# Design review: a nanobody against a VapC family toxin

## The starting interface

The target was a bacterial VapC family toxin from a type II toxin-antitoxin system. All structures and binding effects described here were computed, and none was measured.

Target sequence: MKTKRLLDSYAVLAYLNGEPAAEAVEQAMKDAEDSGSSLLMSEINIGEVYYILSRKRGPEKADYFFDTILKGLPIEGLPVDFSLILQASRLKAKYPLSYADCFAAAQAIRSEASILTGDPEFKAVEELVTIEWLA

Starting nanobody: DVQLVESGGGLVQPGGSLRLSCAASGFTPGGTKSGWFRQAPGKEREFIGSILTFNGKAFYAVSEKGRFTISRDNSKNTLYLQMNSLRPEDTAVYYCAAGNILGESEDYDYWGQGTLVTVSS

Folding the sequences together gives this model.
């Protein structure tokens, strides 16, 4: 049974916006912190959250998220190296996912983590990685 | 709705300490944080600091000089403000507030009624 869990941008945005799924994301963060660990997240998807917040709520909110709030959350940003780019690109070539979602999938596979998301695009890769659905 | 009730205010001498409490009730949606504010007579409300609901991580105003500490007891759904080395200029009504995690300054959704702290010899 995999104990590692990875967030995509959908999950983090649901939390930041107080959407119905926010409670499930918050519980996952609490569970990770209680066990002395963190939830994982690709730095590509952190960048997605940043630009979506900047576009929808303005750059000051995006900066507040990145500079202050994110540092208080039990989320480990996973860096992107070239071998991960190739893994994500191979997924992009084979599966109908956005490129950013391919990074989340590639990172989860490498880390032996499940993906915590409500983005239905991830149905395309359920054969490769466990998906924990947010409603 | 979330309801917030402050307590622990009163008269204290300069250099003294005081601990304020804020009891919360009702459901708090995910993606929330709480904070402490104060308002001295004739002045605008001033942000002191905030704290994330689920893990107790606190963030303080840049002007805060380390005399105040925010903490939370999640089992009691209670927020605290420990104030040390109090000065007459700390005399104010102190408010707790709660809102969305991206909220800043006075855009919190829920406010308590306030508790008066008077620092005087």
């Amino acid at each position: 049974m995999k104990t590692k869990r990875l967030l995509d941008s959908y999950a983090v945005l649901a939390y930041l916006n107080g959407e119905p799924a926010a409670e499930a994301v918050e519980q996952a963060m609490k569970d990770a912190e209680d066990s002395g660990s963190s939830l994982l997240m690709s730095e590509i998807n952190i960048g997605e959250v940043y630009y979506i917040l900047s576009r929808k709520r303005g750059p000051e909110k995006a900066d507040y998220f990145f500079d202050t709030i994110l540092k208080g959350l039990p989320i480990e940003g996973l860096p992107v190296d070239f071998s991960l780019i190739l893994q994500a690109s191979r997924l992009k070539a084979k599966y109908p996912l956005s490129y950013a979602d391919c990074f989340a999938a590639a990172q989860a596979i490498r880390s032996e983590a499940s993906i915590l998301t409500g983005d239905p695009e991830f149905k395309a890769v359920e054969e490769l990685v466990t998906i924990e659905w947010l409603a | 709705d979330v309801q917030l009730v402050e307590s622990g205010g009163g008269l204290v001498q300069p250099g003294g300490s005081l601990r304020l409490s804020c009891a919360a009730s009702g459901f708090t949606p995910g993606g929330t944080k709480s904070g402490w504010f104060r308002q001295a007579p004739g002045k605008e409300r001033e942000f002191i600091g905030s704290i994330l609901t689920f893990n107790g991580k606190a963030f303080y105003a840049v002007s805060e000089k380390g005399r105040f500490t925010i903490s939370r007891d999640n089992s009691k759904n209670t927020l605290y403000l420990q104030m040390n080395s109090l000065r007459p200029e700390d005399t104010a009504v102190y408010y707790c507030a709660a809102g969305n995690i991206l909220g800043e300054s006075e855009d919190y959704d829920y406010w308590g009624q306030g508790t008066l702290v008077t620092v005087s010899s």

Residues are numbered sequentially along each chain, without an antibody numbering scheme.

The nanobody sat on a mostly helical surface. In CDR1, the G31 backbone hydrogen-bonded to target E26, and K33 to target Y64. In CDR2, F54 lay across a patch around target M29, N55 linked target E33 and G72, and K57 and F59 rested on target G72 and T68, respectively. In CDR3, N100 bonded to the backbone of target L16, I101 and L102 covered hydrophobic side chains, and E104 and D107 paired with target K61.

## The CDR3 charge pair and the CDR1 backbone

The first variant, D107K, reversed the charge of a binder residue that formed a salt bridge with target K61. Predicted affinity fell. The new lysine found no steady partner, so the likely cost was the lost bridge, perhaps with added repulsion between like charges.

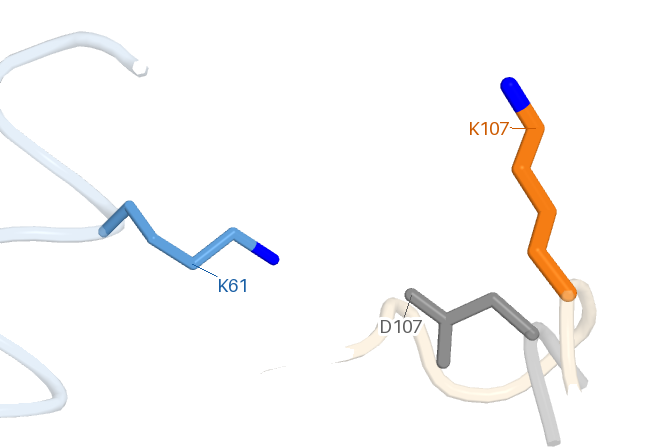
Binder edit D107K beside target K61, with the old side chain gray, the new one orange and target residues blue, as in the other close-ups. The close-ups each come from a single predicted structure, whose polar contacts are dashed; a bond that most other predictions lack is treated as absent in the text.

G31N added a side chain to the binder glycine whose backbone bonded to target E26. This variant ranked lower than the start. N31 lay against target Y15 and hydrogen-bonded to its backbone, which apparently did not make up for losing the bond to E26.

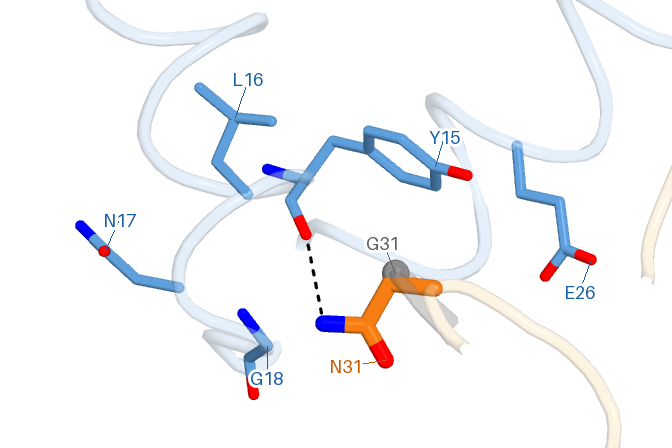
Binder edit G31N with target Y15, L16, N17, G18 and E26.

## CDR2 and CDR1 along the helices

N55D and F59N were made together in CDR2. N55 had hydrogen-bonded to target E33 and the G72 backbone, while F59 had rested on target T68. Predicted binding was much weaker, and the variant could not be placed reliably on the target. Aspartate lacks asparagine's side-chain donor and might repel E33, and a small amide is a poor substitute for a ring, but neither edit could be singled out.

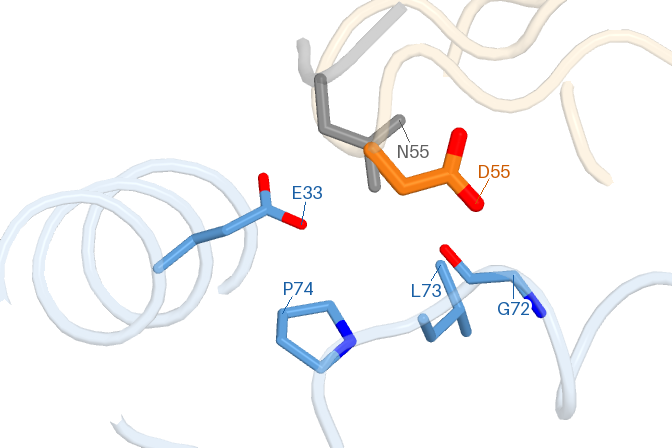
Binder edit N55D, with the variant laid onto the earlier pose near target E33, G72, L73 and P74.

G31R put a long, positive side chain where the binder backbone met target E26. Predicted affinity fell sharply. Arginine made no lasting contact, even with that glutamate. Binder T32 gained contact with target Y15 and binder D107 with target R57, but the hydrogen bonds from K33 to target Y64 and from N100 to target L16 disappeared. The added bulk probably disturbed how both loops sat.

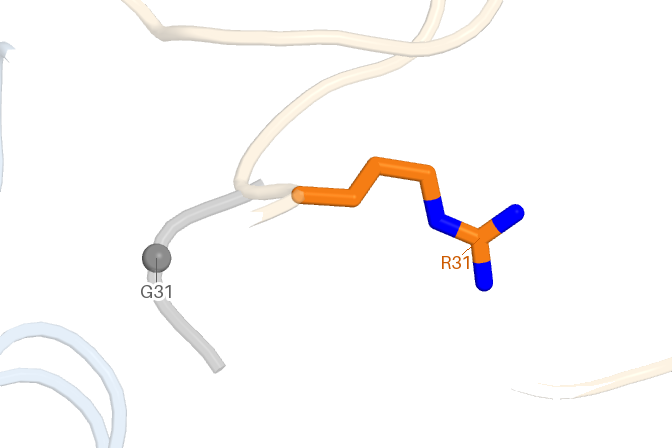
Binder edit G31R, with the old binder laid onto the new pose and no target residue near enough to draw.

F59Y added a hydroxyl to the binder ring lying on target T68. The edit was predicted to be damaging. Tyrosine still lay on T68, so the contacts did not explain the loss.

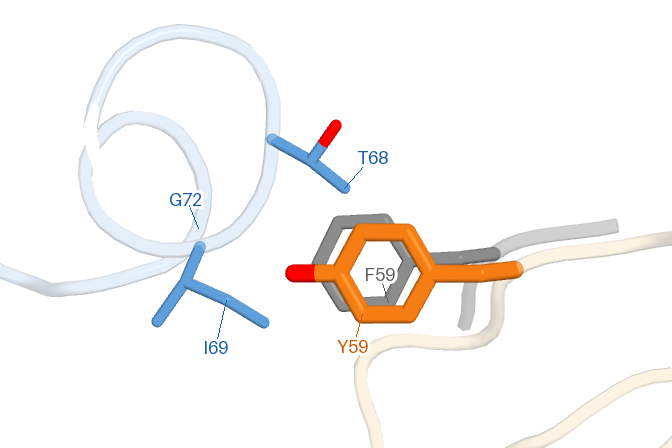
Binder edit F59Y with target T68, I69 and G72.

G31T placed a short, branched side chain on the binder residue bonded to target E26. It ranked far below the start, which remained the best design so far. Threonine only grazed E26, and despite some new packing elsewhere, binder K33 and N100 again lost their hydrogen bonds. This suggested that the position depended on glycine's small size or backbone freedom.

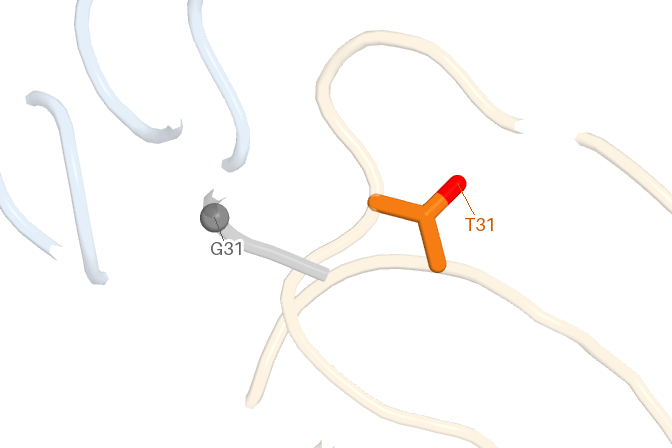
Binder edit G31T, with the old binder overlaid on the new pose and no target residue within drawing range.

## The CDR3 flank and the CDR1 loop

The next variant combined S105G and D107E in CDR3, where S105 had no steady target contact and D107 paired with target K61. Predicted affinity rose, and both edits were carried forward. G105 made no steady contact either, and E107 kept the salt bridge. A longer acid may have reached the lysine more comfortably, or glycine may have relaxed the loop; the effects were not separated.

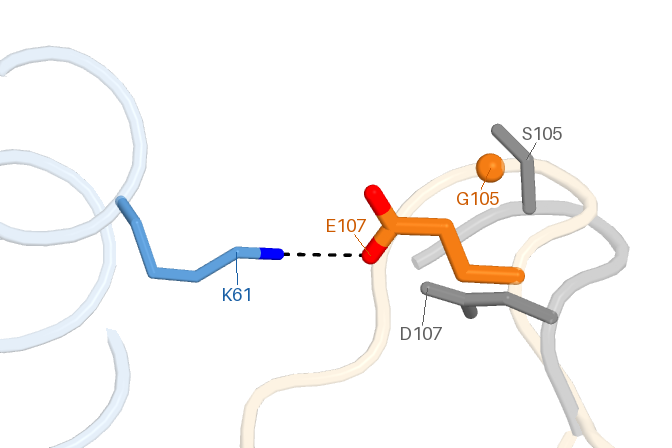
Binder edits S105G and D107E with target K61.

On this new background, G31T was paired with D109Y. Binder G31 lightly touched target Y15 and E26 in this model, and binder D109 had no regular partner. Predicted binding was far weaker than for the best design so far. T31 only brushed E26, Y109 engaged nothing steadily, and the pose shifted: binder N100 moved its bond from target L16 to N17, and binder L102 lost its backbone bond to target K61. G31T had been costly alone and was the likelier cause, leaving the effect of D109Y unknown.

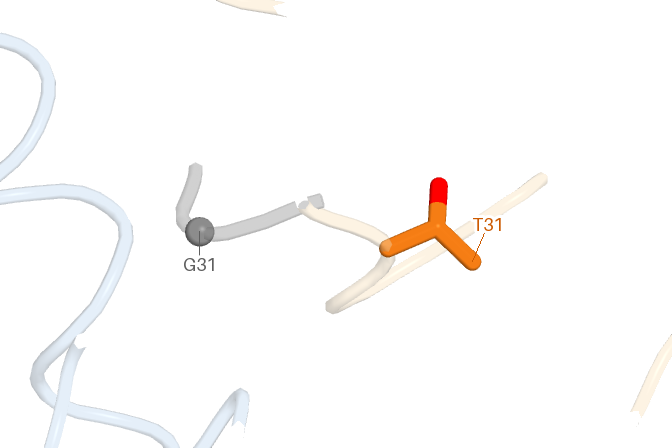
Binder edit G31T, with the old binder superimposed on the new pose and no target residue close enough to show.

P29S replaced a CDR1 proline that had no steady contact with the target. The variant ranked higher and became the best design so far. Serine merely skimmed target E23, which hardly explained the gain. Removing proline's backbone constraint may have helped the loop settle.

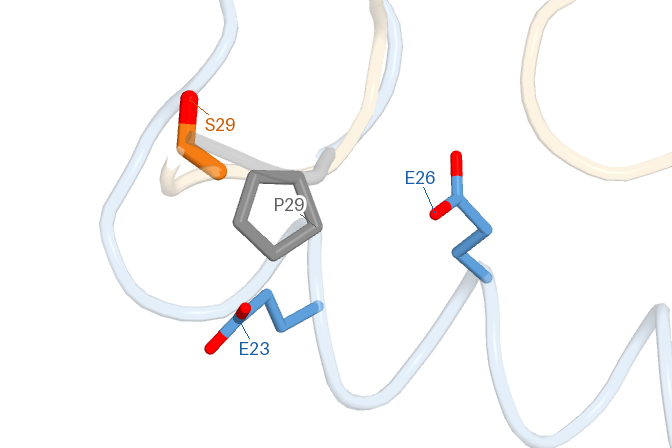
Binder edit P29S with target E23 and E26.

## The tips of CDR2 and CDR3

N55Q lengthened the binder amide that linked target E33 to the G72 backbone. Predicted affinity dropped steeply. Glutamine touched G72 but kept neither hydrogen bond. Binder L52 and K57 also left G72, and binder G31 switched its bond from target E26 to Y15. The site seemed to require asparagine's reach as well as its chemistry.

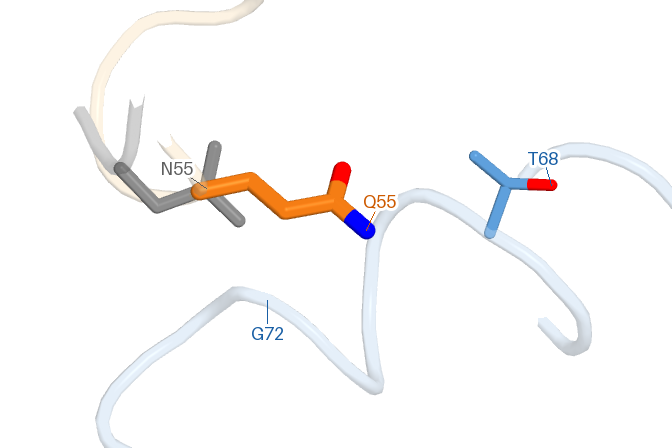
Binder edit N55Q near target T68 and G72, with the old binder laid onto the new pose.

L102V and E104D shortened two CDR3 side chains. L102 had nestled against target L16, L53, K61 and F65, with a backbone bond to K61, while E104 had paired with K61 and leaned on target Y64. Together the edits were predicted to be damaging. V102 instead contacted target Y15, L16 and I69, with backbone bonds to L16 and R57. D104 stayed on Y64, but neither it nor binder E107 paired with K61. Shorter reach probably rearranged the loop, though either edit could have been responsible.

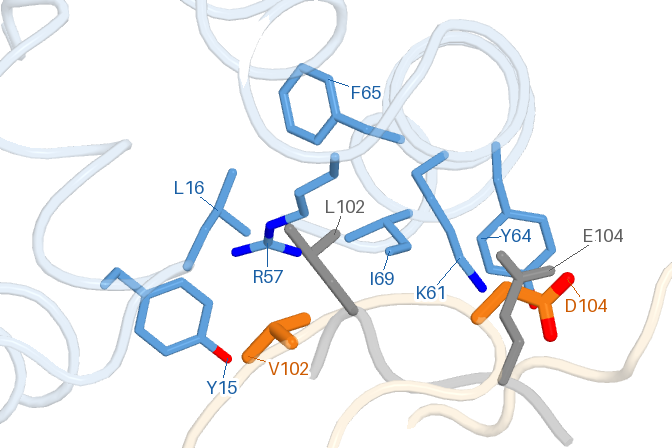
Binder edits L102V and E104D with target Y15, L16, R57, K61, Y64, F65 and I69.

F54V removed the binder ring that spanned target E26, M29, K30, L73 and P74. The edit was predicted to be tolerated, ranking about level with the best design so far, and was not kept. Valine retained contact with E26, M29 and K30, suggesting that the ring's reach to L73 and P74 added little.

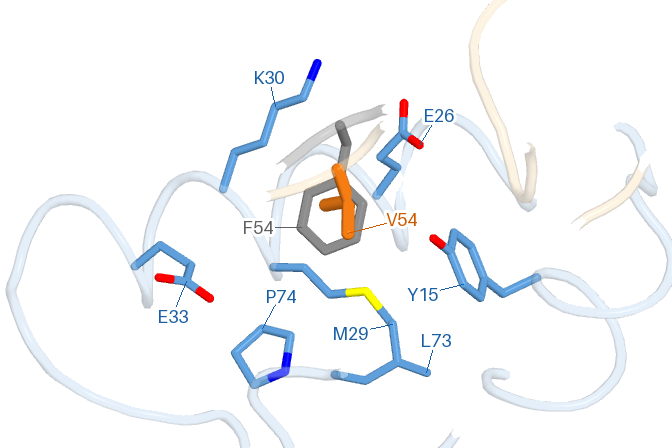
Binder edit F54V among target residues including E26, M29, K30, L73 and P74.

S50G and N55R came together in CDR2, where S50 had grazed target Y64 and N55 had bonded to target E33 and G72. The variant ranked much lower. G50 had no steady contact. R55 spread over target G72, L73 and P74, bonding to target S38, to the L73 backbone and, through its own backbone, to E33. Yet as with N55Q, binder L52 and K57 left G72, and binder G31 traded target E26 for Y15. The new bonds may have come at the cost of the original seating, although S50G could also have contributed.

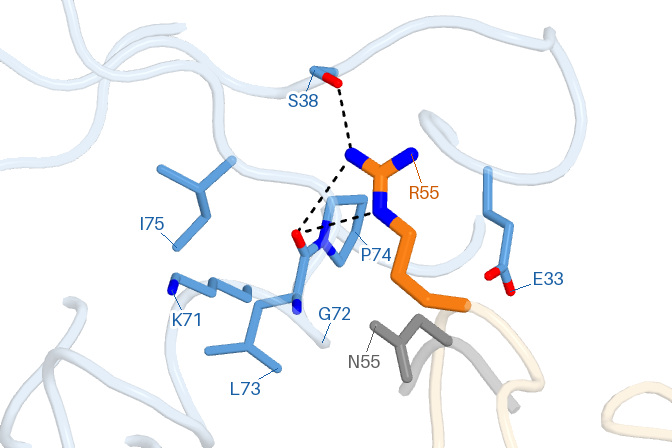
Binder edit N55R near target E33, S38 and K71 through I75, with the old binder laid onto the new pose.

## The surface around target Y15

G31V and K33W changed CDR1 where G31 bonded to target E26 and K33, in this model, only brushed target Y64 and I69. Predicted binding weakened greatly. V31 had no stable contact, while W33 lay on I69. CDR3 lost the N100 bond to target L16, the I101 contact with target Y15 and the L102 bond to target K61. The result fitted the earlier costs of replacing G31, but tryptophan's share was unknown.

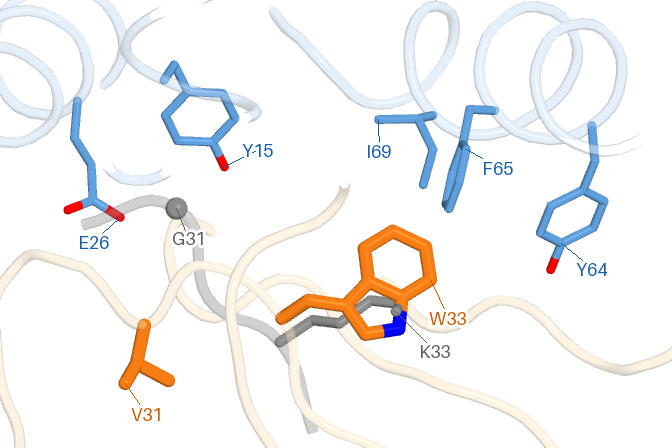
Binder edits G31V and K33W with target Y15, E26, Y64, F65 and I69.

G30M enlarged a binder glycine that lightly touched target Y15, G18, A22, E23 and E26. It was predicted to be highly damaging. Methionine found no steady partner, and the bonds from binder G31 to target E26 and from binder N55 to target G72 were lost. Probably the loop lay too close to the surface to admit a large side chain.

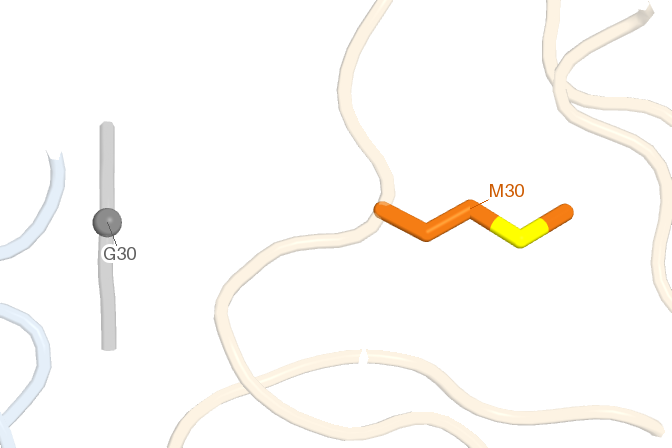
Binder edit G30M, with the old binder laid onto the new pose and no target residue near enough to appear.

I101V trimmed a carbon from the CDR3 residue resting on target Y15, L16 and I69. Predicted affinity rose, and the edit was kept. Valine held the same partners, while binder F54 exchanged target K30 for Y15 and binder L52 left target G72. The smaller side chain may have allowed a closer fit, though the contacts did not establish this.

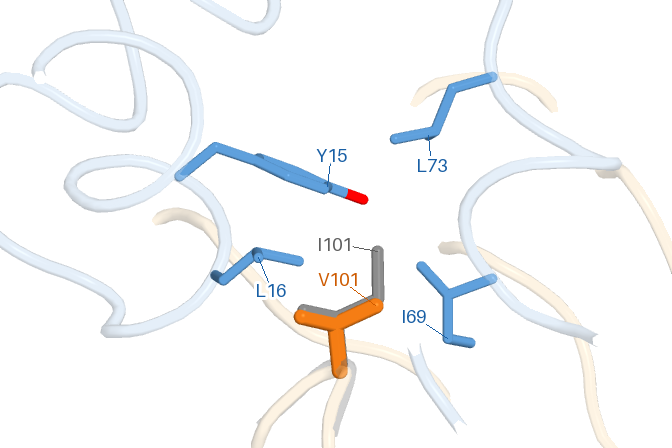
Binder edit I101V with target Y15, L16, I69 and L73.

## The whole interface

The best design overall carried P29S, I101V, S105G and D107E. It ranked far higher than the start, and its interface was predicted with confidence.

Final nanobody: DVQLVESGGGLVQPGGSLRLSCAASGFTSGGTKSGWFRQAPGKEREFIGSILTFNGKAFYAVSEKGRFTISRDNSKNTLYLQMNSLRPEDTAVYYCAAGNVLGEGEEYDYWGQGTLVTVSS

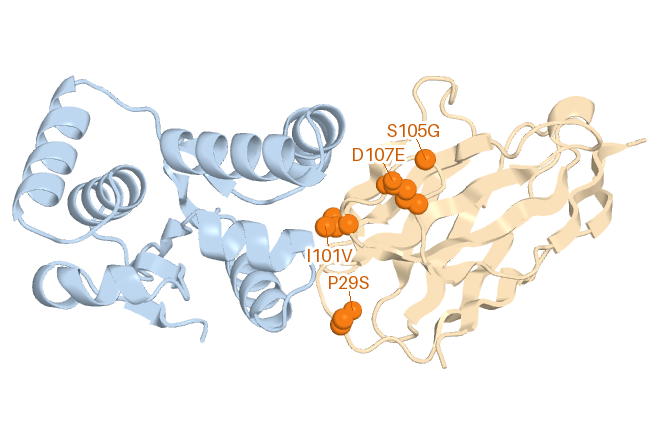
The final complex, with the target pale blue, the binder pale orange and side chains that differ from the start as orange spheres.

The predictions favored a binder that kept CDR1 close to target E26, with glycines at 30 and 31 and serine over proline at 29. In CDR2 they favored asparagine at 55 to link target E33 and G72, and phenylalanine over tyrosine at 59, while position 54 accepted either phenylalanine or valine. In CDR3 they favored valine at 101 and leucine at 102 on the hydrophobic patch around target L16, with glutamates at 104 and 107 reaching target K61 and glycine at 105. The preferences at 102, 104, 105 and 107 rested largely on paired edits.

The changes to avoid, by these predictions, were a side chain at binder position 31, bulk at 30, a longer or charged residue at 55, a positive charge at 107, and shortening 102 and 104 together.